# Design review: an antibody Fv against a HIT family protein

The target is a HIT family protein from Pseudomonadota, possibly a single domain of it. Its binding site combines a charged helical face, the end of another helix and several neighbouring loops.

Target sequence: MFTLHPQLANDCAVVGDYPICRVLLNKQFSQFPWLILVPKRTALRDLTDMPEQDYLPVMEEVRAAHDGLRDLTGADKMNMGAIGNMVPQLHIHLIARFKDDACWPKPVWGNAEAIPYDADALVKMVETLRETLDVTLVSE

Starting Fv: VH: QVQLQQSGPELVKPGASVKISCKASGYTFTGYYMSWVKQRPGEGPEWIGRIYPGSGASSSTGKFKDKATLTADKSSNTAYIHLSSLTSEDSAVYFCARMDFSTFSLYWGQGTTLTVSS VL: DIQMTQSPASLSASVGEAVTITCRLSENIRVFPAWYQQKQGKSPQLLVYRASVLEEGVPSRFSGSGSGTQFSLKINSLQPEDFGTYYCQHAWNMKFTFGGGTKLEIK

A model of the two together, with the target as the first chain:
């Protein structure tokens, strides 16, 4: 049974689901449009733990979210990564970057302060992302 | 509750420089881009550029790269635009405006009228 | 650069009438335009974001619509306070581009 890691649940808002990935918005860093995709599979830590039949479908979902966020924001560059040193559940970051953002050209990890969305801004951002990314809503 | 309070009107001579201030309150100043917008009488708004106050990083359109310098003072929550080599074409209302990723829109200050006259 | 062409440039109408203002983007990009109202001597005020969503406190007689390269702001049953200038805006790359404006005057 898939369960989202408590840290991801605490730090993110649920945008919605693709067939395999849950799409999250990192709500702790409002200064970067920052998505996190989590394959809804048990016991995945690293990319190679993923069932072979899921590689292409997951990458198609990553591409869909990547292109949707890029088109929405007009980012100068998209960053993509899977780190996982603190939260070992496999999760894929997609971050819209601008040449004048908080920490260009550095990666955001360790180089920007958390500036959480306020409640109203968070609701508006999630609604915008749902409209952009063609996800299925998730009941809570 | 977001408030952007700009400095008062300026009357200056051609060739001079001016610095317009924008004091922010009601949100985390260092975490949001601040834009500047020019509006001449009878014309639509024209975006100048933006600054990220947390790092001081800024960018502006090519038209304004040699005209406007954007700065921010984190200790006073104040953004500034410095306009140099002023001509009558620089006479306009100048607005600061906070950018919002959630709506892709601007929340404006009250504007500062700049008049360049000999 | 992605241009916004706003029409009409000016419009005369009576209280109680409906009006429509349009903006056209020079390219079909996935942007969500906003609409602003500006009263004489005041700063622009956000009416609509994400093409069709009313900002809090905006009367329901305002509505935004459109997709692709063409977007519209409609005002049903004009009120005296609705006269002023209206601007559309997009924010591709978080760089802001405005339409030329529509001055809405009382007839």
């Amino acid at each position: 049974m898939f369960t989202l890691h408590p840290q991801l649940a605490n730090d993110c808002a649920v945008v919605g689901d693709y067939p395999i990935c849950r799409v999250l918005l990192n709500k702790q860093f409002s200064q970067f449009p920052w998505l996190i995709l989590v394959p809804k599979r048990t016991a995945l830590r690293d990319l190679t733990d993923m069932p072979e039949q899921d590689y292409l479908p997951v990458m198609e979902e990553v591409r869909a979210a990547h292109d949707g966020l890029r088109d929405l924001t007009g980012a100068d560059k998209m960053n993509m990564g899977a780190i996982g040193n603190m939260v070992p559940q496999l999760h894929i970051h997609l971050i819209a970057r601008f040449k004048d953002d908080a920490c260009w050209p550095k990666p955001v990890w360790g180089n920007a302060e958390a500036i959480p969305y306020d409640a109203d801004a968070l609701v508006k951002m999630v609604e915008t992302l749902r409209e952009t990314l063609d996800v299925t809503l998730v009941s809570e | 509750q977001v408030q952007l309070q700009q400095s008062g009107p300026e009357l200056v001579k051609p060739g001079a420089s001016v610095k317009i201030s924008c004091k922010a309150s009601g949100y985390t100043f260092t975490g949001y881009y601040m834009s500047w917008v020019k509006q001449r009488p009878g014309e639509g708004p024209e975006w100048i550029g933006r600054i990220y106050p947390g790092s001081g990083a800024s960018s502006s359109t090519g038209k304004f790269k040699d005209k406007a310098t954007l700065t921010a003072d984190k200790s006073s929550n104040t953004a500034y635009i410095h306009l140099s080599s002023l001509t009558s074409e620089d006479s306009a209302v100048y607005f600061c405006a906070r950018m919002d990723f959630s709506t892709f829109s601007l929340y404006w200050g009250q504007g500062t009228t700049l008049t360049v006259s000999s | 650069d992605i241009q916004m062409t706003q029409s009409p440039a000016s419009l005369s109408a009576s209280v109680g009438e409906a009006v429509t203002i349009t903006c056209r983007l020079s390219e079909n990009i996935r942007v969500f335009p906003a609409w602003y109202q500006q009263k004489q001597g005041k700063s622009p005020q956000l009416l609509v974001y994400r093409a069709s969503v009313l900002e809090e406190g905006v009367p329901s007689r305002f509505s935004g619509s459109g997709s692709g390269t063409q977007f519209s702001l409609k005002i049903n049953s004009l009120q005296p306070e609705d006269f002023g200038t209206y601007y559309c805006q997009h924010a591709w790359n978080m760089k802001f581009t405005f339409g030329g404006g529509t001055k809405l005057e009382i007839k």

Numbering is sequential along each chain. Binder residues are marked heavy or light, and unmarked residues belong to the target. The heavy chain surrounds Asp100 and reaches Gln31, Pro33 and Phe98, while both chains meet the stretch from Asp71 to Asp76 and the helix carrying Lys124, Glu127 and Glu131.

All structures and outcomes here come from prediction, with no affinity measured. Each candidate is built on, and compared with, the baseline, meaning the best design so far.

## The charged helix and the Phe98 patch

With heavy S59H, heavy T103K and light R50K applied, binding is predicted to be sharply reduced. In the baseline, heavy Ser59 hydrogen-bonds to Asp100, heavy Thr103 rests against Lys124, and light Arg50 forms salt bridges with Glu127 and Glu131. The candidate cannot be placed reliably. A new lysine beside Lys124 may be repelled, and lysine may bridge the glutamates less well than arginine, but these effects cannot be separated.

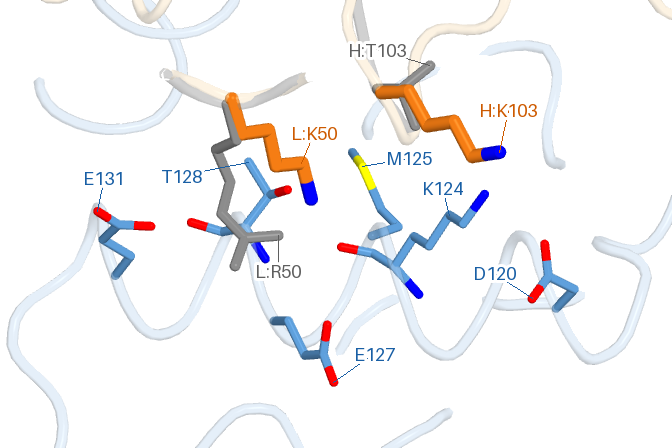
Light R50K and heavy T103K, overlaid on the baseline pose near Lys124, Glu127 and Glu131, with old side chains gray, new ones orange and target residues blue. The close-ups each come from a single predicted structure, whose polar contacts are dashed; a bond that most other predictions lack is treated as absent in the text.

By the model's reckoning, the candidate with heavy F101I and light R30K binds about as well as the baseline, which stays. In CDR-H3, isoleucine keeps the contact with Pro33 but lacks the ring's reach to Gln31 and Phe98. In CDR-L1, lysine still lies against Asp71 without arginine's salt bridge. These losses appear tolerable.

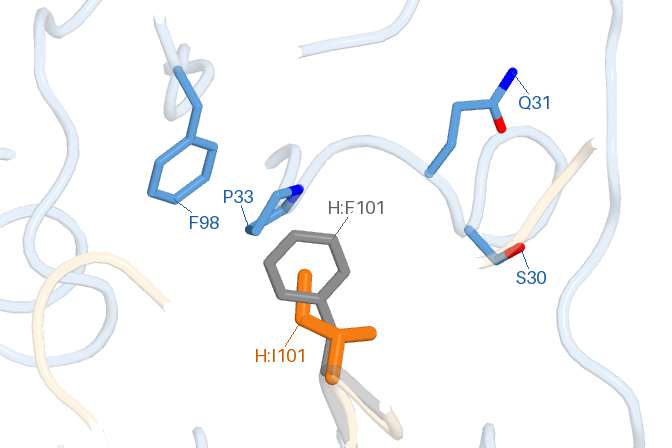
Heavy F101I beside Gln31, Pro33 and Phe98.

In silico, affinity with heavy S58T and light M94L improves, and both edits enter the baseline. Heavy position 58 in CDR-H2 only grazes Asp100 before and after, while leucine in CDR-L3 takes over methionine's contact with Phe98. The less flexible leucine may suit that ring, but the contacts do not explain the gain: heavy Arg50 even loses its packing against Asp100, as does light Asn93 against Phe98.

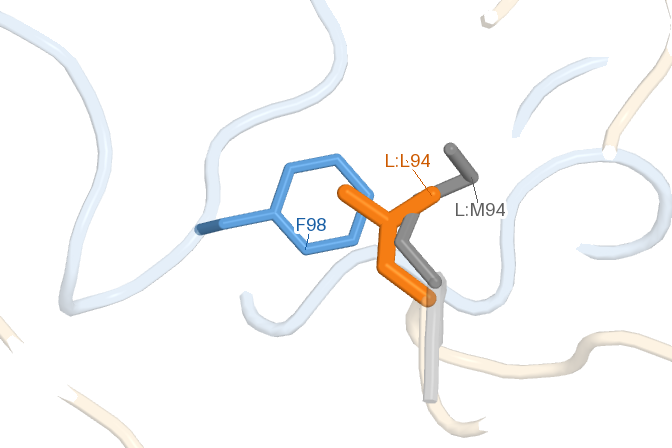
Light M94L beside Phe98.

## CDR-H2 and the tip of CDR-H3

Grafting heavy A57G, S102P and T103V onto the baseline loosens its predicted grip. Glycine gives up most of alanine's contact with Asp100, although heavy Ser55 gains contacts with Asp101 and Ala102. Heavy Pro102 touches Met125 and Thr128 but loses serine's contacts with Ala121 and Lys124 and its backbone hydrogen bond to Thr128. Heavy Val103 loses threonine's faint touch on Lys124, and heavy Phe104 leaves Leu72 and Thr73, suggesting that CDR-H3 shifts.

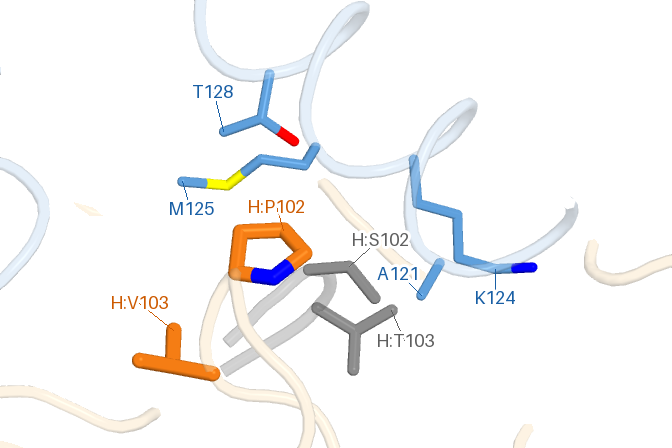
Heavy S102P and T103V near Ala121, Lys124, Met125 and Thr128.

What heavy A57G and S102P alone do to computed binding is essentially nothing, and neither is adopted here. Heavy Ser55 gains the same contacts, but proline now preserves serine's interactions and heavy Phe104 keeps its own. Heavy T103V therefore accounts for the previous decline, at least alongside these two edits. Valine resembles threonine in shape, so the missing hydroxyl may matter to the loop's conformation.

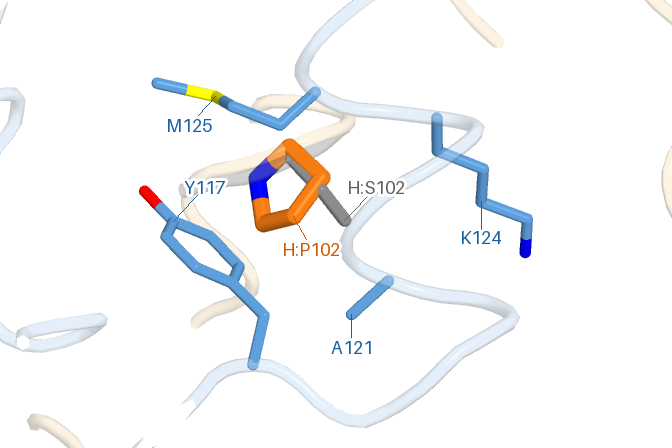
Heavy S102P near Tyr117, Ala121, Lys124 and Met125.

## Around Asp100, Gly74 and Phe98

With heavy R50K and light W92K applied, binding is expected to be much weaker. The baseline uses heavy Arg50 for a salt bridge with Asp100 and lays light Trp92 against Gly74. No dependable pose emerges for the candidate. Lysine offers neither arginine's broad hydrogen-bonding group nor tryptophan's flat surface, so either edit could be responsible.

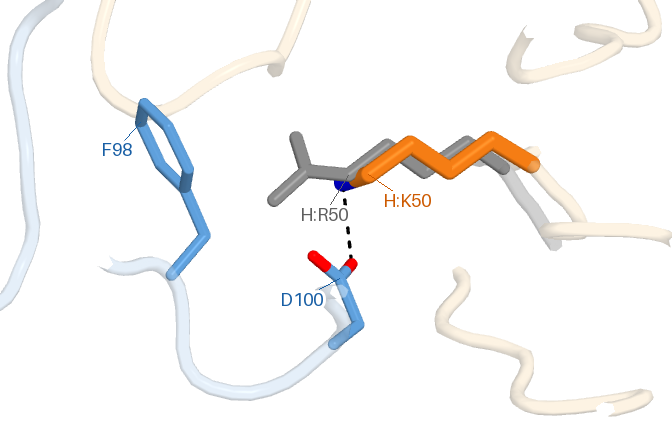
Heavy R50K near Phe98 and Asp100.

The model rates the candidate with heavy F101Y and light N93Y a far weaker binder, and leaves its placement uncertain. In the baseline, light Asn93 hydrogen-bonds to Asp76 and to the backbones of Thr73 and Gly74, an arrangement that a bulky tyrosine could disrupt. The heavy edit also adds a hydroxyl to the ring that nestles against Gln31, Pro33 and Phe98.

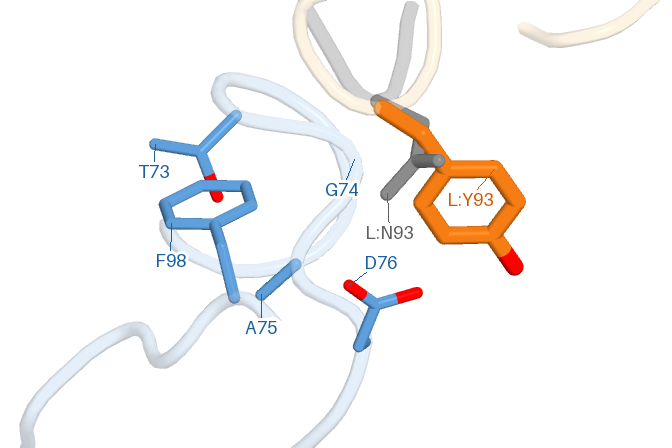
Light N93Y near Thr73, Gly74, Asp76 and Phe98.

Computed affinity with light I29L and L94F declines. Light position 29 in CDR-L1 loses a marginal contact with Asp71. Phenylalanine meets Phe98 as leucine does, and light Asn93 regains its contact there. The contacts offer no clear cause, though pairing aromatic rings evidently does not guarantee a better prediction.

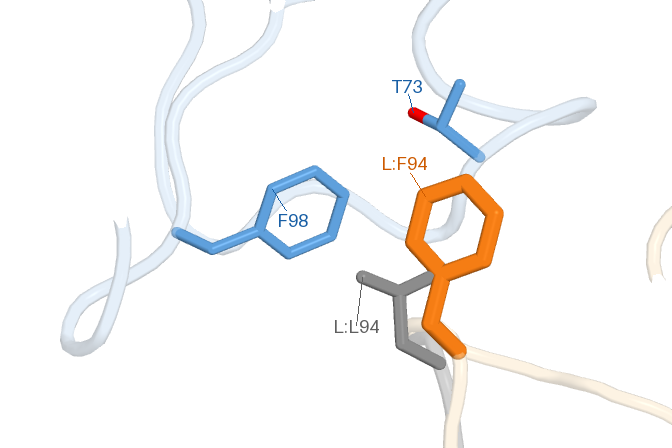
Light L94F near Thr73 and Phe98.

## The helix glutamates and the Gln31 loop

Adding heavy T58K and light R50L to the baseline loosens its modelled hold. Heavy position 58 remains at the fringe of Asp100. In CDR-L2, leucine lies against Thr128 and Glu131 but cannot reproduce arginine's salt bridges with Glu127 and Glu131. Losing that charge pairing is the likelier cause, although it is not tested alone.

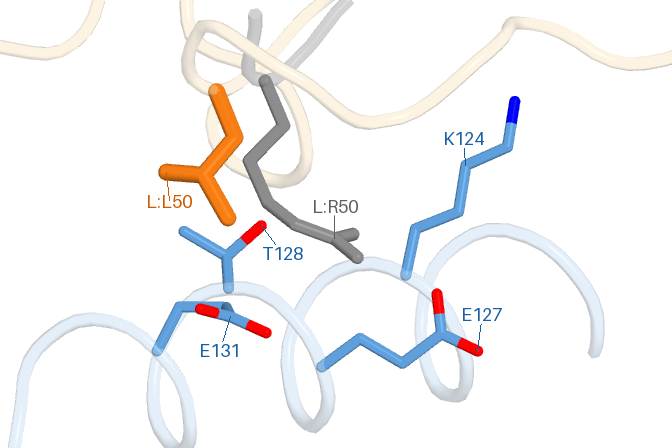
Light R50L near Glu127, Thr128 and Glu131.

The predicted effect of heavy F101Y with light I29F is a large drop in binding. Heavy Tyr101 keeps Gln31 and Pro33 and adds a hydrogen bond to the Gln31 backbone, but loses Phe98. Light Phe29 makes no lasting target contact. Isoleucine at heavy 101 also loses Phe98 without evident cost, so that loss seems insufficient as an explanation. Burying the hydroxyl or crowding CDR-L1 may matter more.

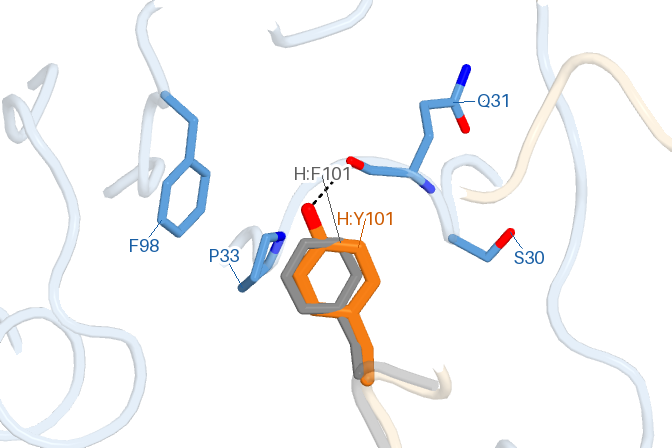
Heavy F101Y beside Gln31, Pro33 and Phe98.

With heavy Y33I, heavy F101Y and light Y49H applied, predicted binding falls steeply. The complex is too uncertain to show new contacts. Isoleucine in CDR-H1 cannot supply tyrosine's side-chain hydrogen bonds to Asp100 and Asp101, and histidine replaces a light framework ring that rests on Lys124. Heavy F101Y again accompanies a large decline, but never appears alone.

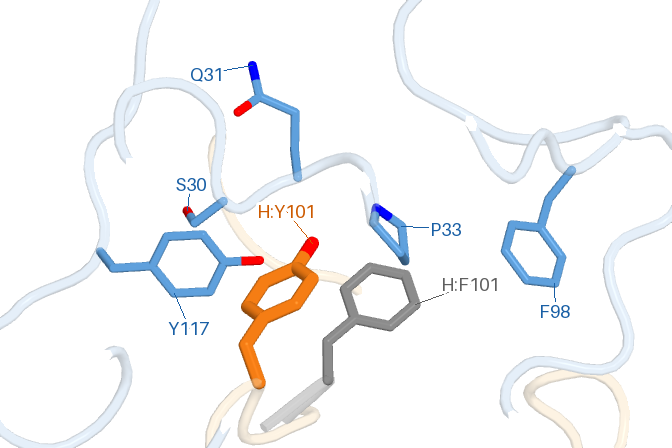
Heavy F101Y, overlaid on the baseline pose near Gln31, Pro33 and Phe98.

## The rim and the CDR-L3 surface

By the model's reckoning, heavy Y32H, heavy A57G and light R30K make a stronger binder, and all three join the baseline. Heavy His32 drops tyrosine's glancing contacts with Ser30, Ile115 and Pro116, and light Lys30 gives up the Asp71 salt bridge. As in the other heavy Gly57 candidates, heavy Ser55 hydrogen-bonds to the Asp101 backbone and meets Ala102, perhaps because removing a methyl lets CDR-H2 settle differently. Heavy Tyr33 loses its bond to the Asp100 backbone. Since the new contacts also occur in candidates that do not improve, they do not fully explain the gain, and no single edit earns the credit.

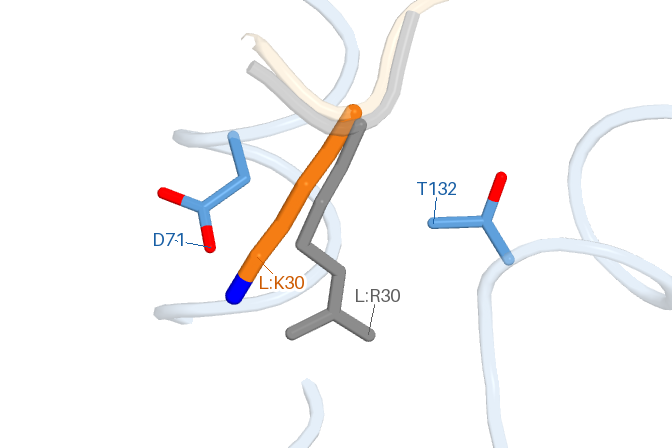
Light R30K near Asp71 and Thr132.

In silico, affinity with heavy T103D, light E55Y and light W92L falls far below the baseline. Lys124 loses both its contact with heavy Thr103 and its salt bridge with light Glu55, and the new aspartate does not engage it. Light Leu92 fails to reach Gly74. The losses extend to Leu72 and Thr73, where heavy Phe104, light Phe32 and light Asn93 all give up interactions, suggesting that these neighbouring contacts support one another.

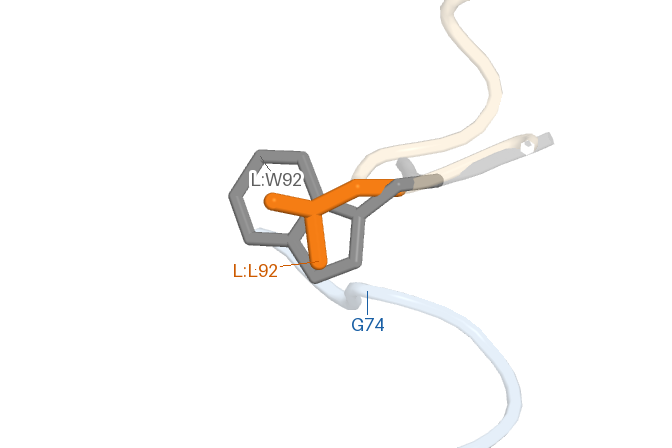
Light W92L beside Gly74.

Grafting heavy F104D and light L94W onto the baseline greatly weakens its predicted grip, leaving no trustworthy pose. Aspartate puts a charge where phenylalanine covers Leu72 and Thr73, which probably carries a desolvation cost. Tryptophan may also be too large for leucine's place against Phe98, consistent with the decline of the light L94F candidate.

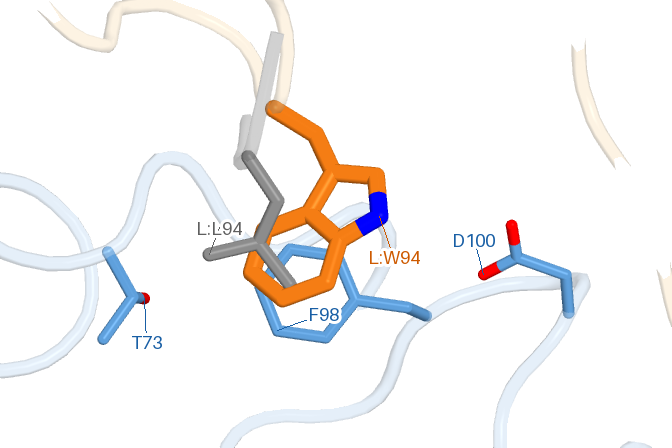
Light L94W, overlaid on the baseline pose near Thr73, Phe98 and Asp100.

## Glu131 and the Asp100 loop

What heavy G31N, heavy T58Y and light R50Q do to computed binding is reduce it severely. The candidate's position is unresolved. In the baseline, heavy Gly31 only skims Gln31 and Ile115, and heavy Thr58 skims Asp100, so larger residues might crowd these edges. Neutral glutamine cannot keep the salt bridges to Glu127 and Glu131, a plausible contributor.

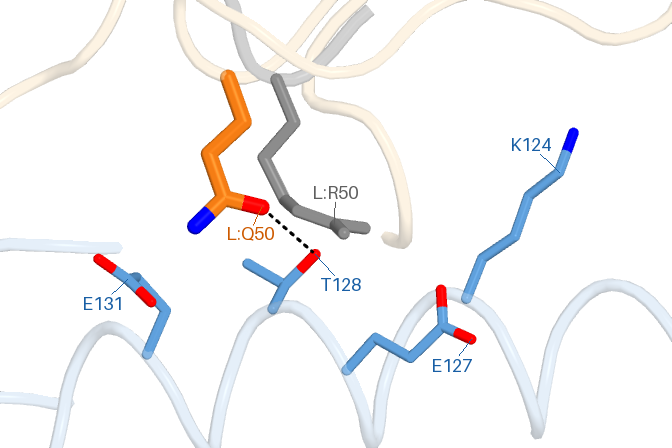
Light R50Q near Lys124, Glu127, Thr128 and Glu131.

With heavy Y52T and light F32Q applied, binding is predicted to be reduced. Heavy Thr52 gains a hydrogen bond to the Asp100 backbone but loses tyrosine's coverage of Gln31, Asp101 and Ala102, while heavy Tyr33 and heavy Ser59 lose their hydrogen bonds to the Asp100 loop. Light Gln32 leaves Leu72 and only brushes Glu131. The rings seem to provide a fit that these polar replacements cannot.

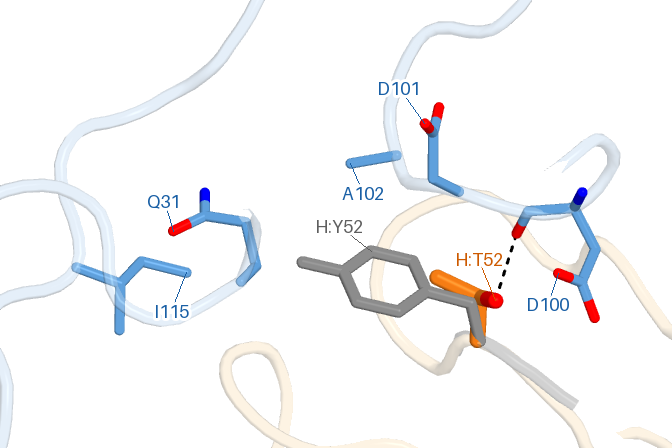
Heavy Y52T near Gln31, Asp100, Asp101 and Ala102.

## The whole interface

The best design carries heavy Y32H, A57G and S58T with light R30K and M94L, and its predicted binding is far better than that of the starting Fv.

Final Fv: VH: QVQLQQSGPELVKPGASVKISCKASGYTFTGHYMSWVKQRPGEGPEWIGRIYPGSGGTSSTGKFKDKATLTADKSSNTAYIHLSSLTSEDSAVYFCARMDFSTFSLYWGQGTTLTVSS VL: DIQMTQSPASLSASVGEAVTITCRLSENIKVFPAWYQQKQGKSPQLLVYRASVLEEGVPSRFSGSGSGTQFSLKINSLQPEDFGTYYCQHAWNLKFTFGGGTKLEIK

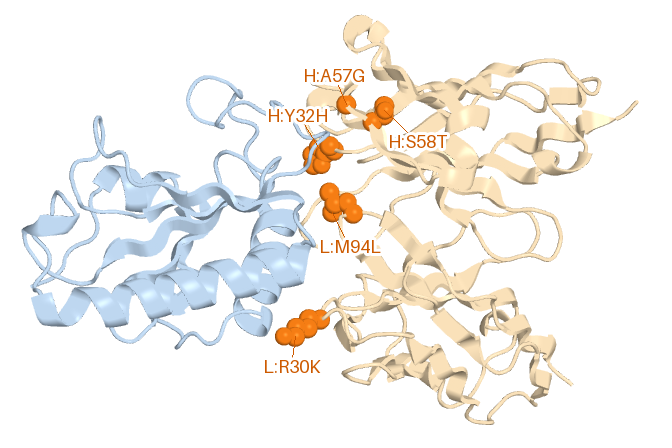
The final complex, with the target pale blue, the binder pale orange and side chains that differ from the start as orange spheres.

The predictions favor specific polar partners for the target's charges: heavy Tyr33, Arg50 and Ser59 around target Asp100, light Arg50 at Glu127 and Glu131, and light Glu55 at Lys124. They also favor compact, hydrogen-bonding light Asn93 beside Asp76, aromatic rings at heavy 52 and 104 and light 32 and 92, and a moderate-sized leucine at light 94 against Phe98.

Most of these preferences are inferred from combined edits, with threonine over valine at heavy 103 the best isolated. Heavy 101 accepts phenylalanine or isoleucine, and the Asp71 salt bridge appears dispensable. The predictions argue against tyrosine at heavy 101, bulky rings at light 93 or 94, and replacing Arg50 in either the heavy or the light chain, even with lysine.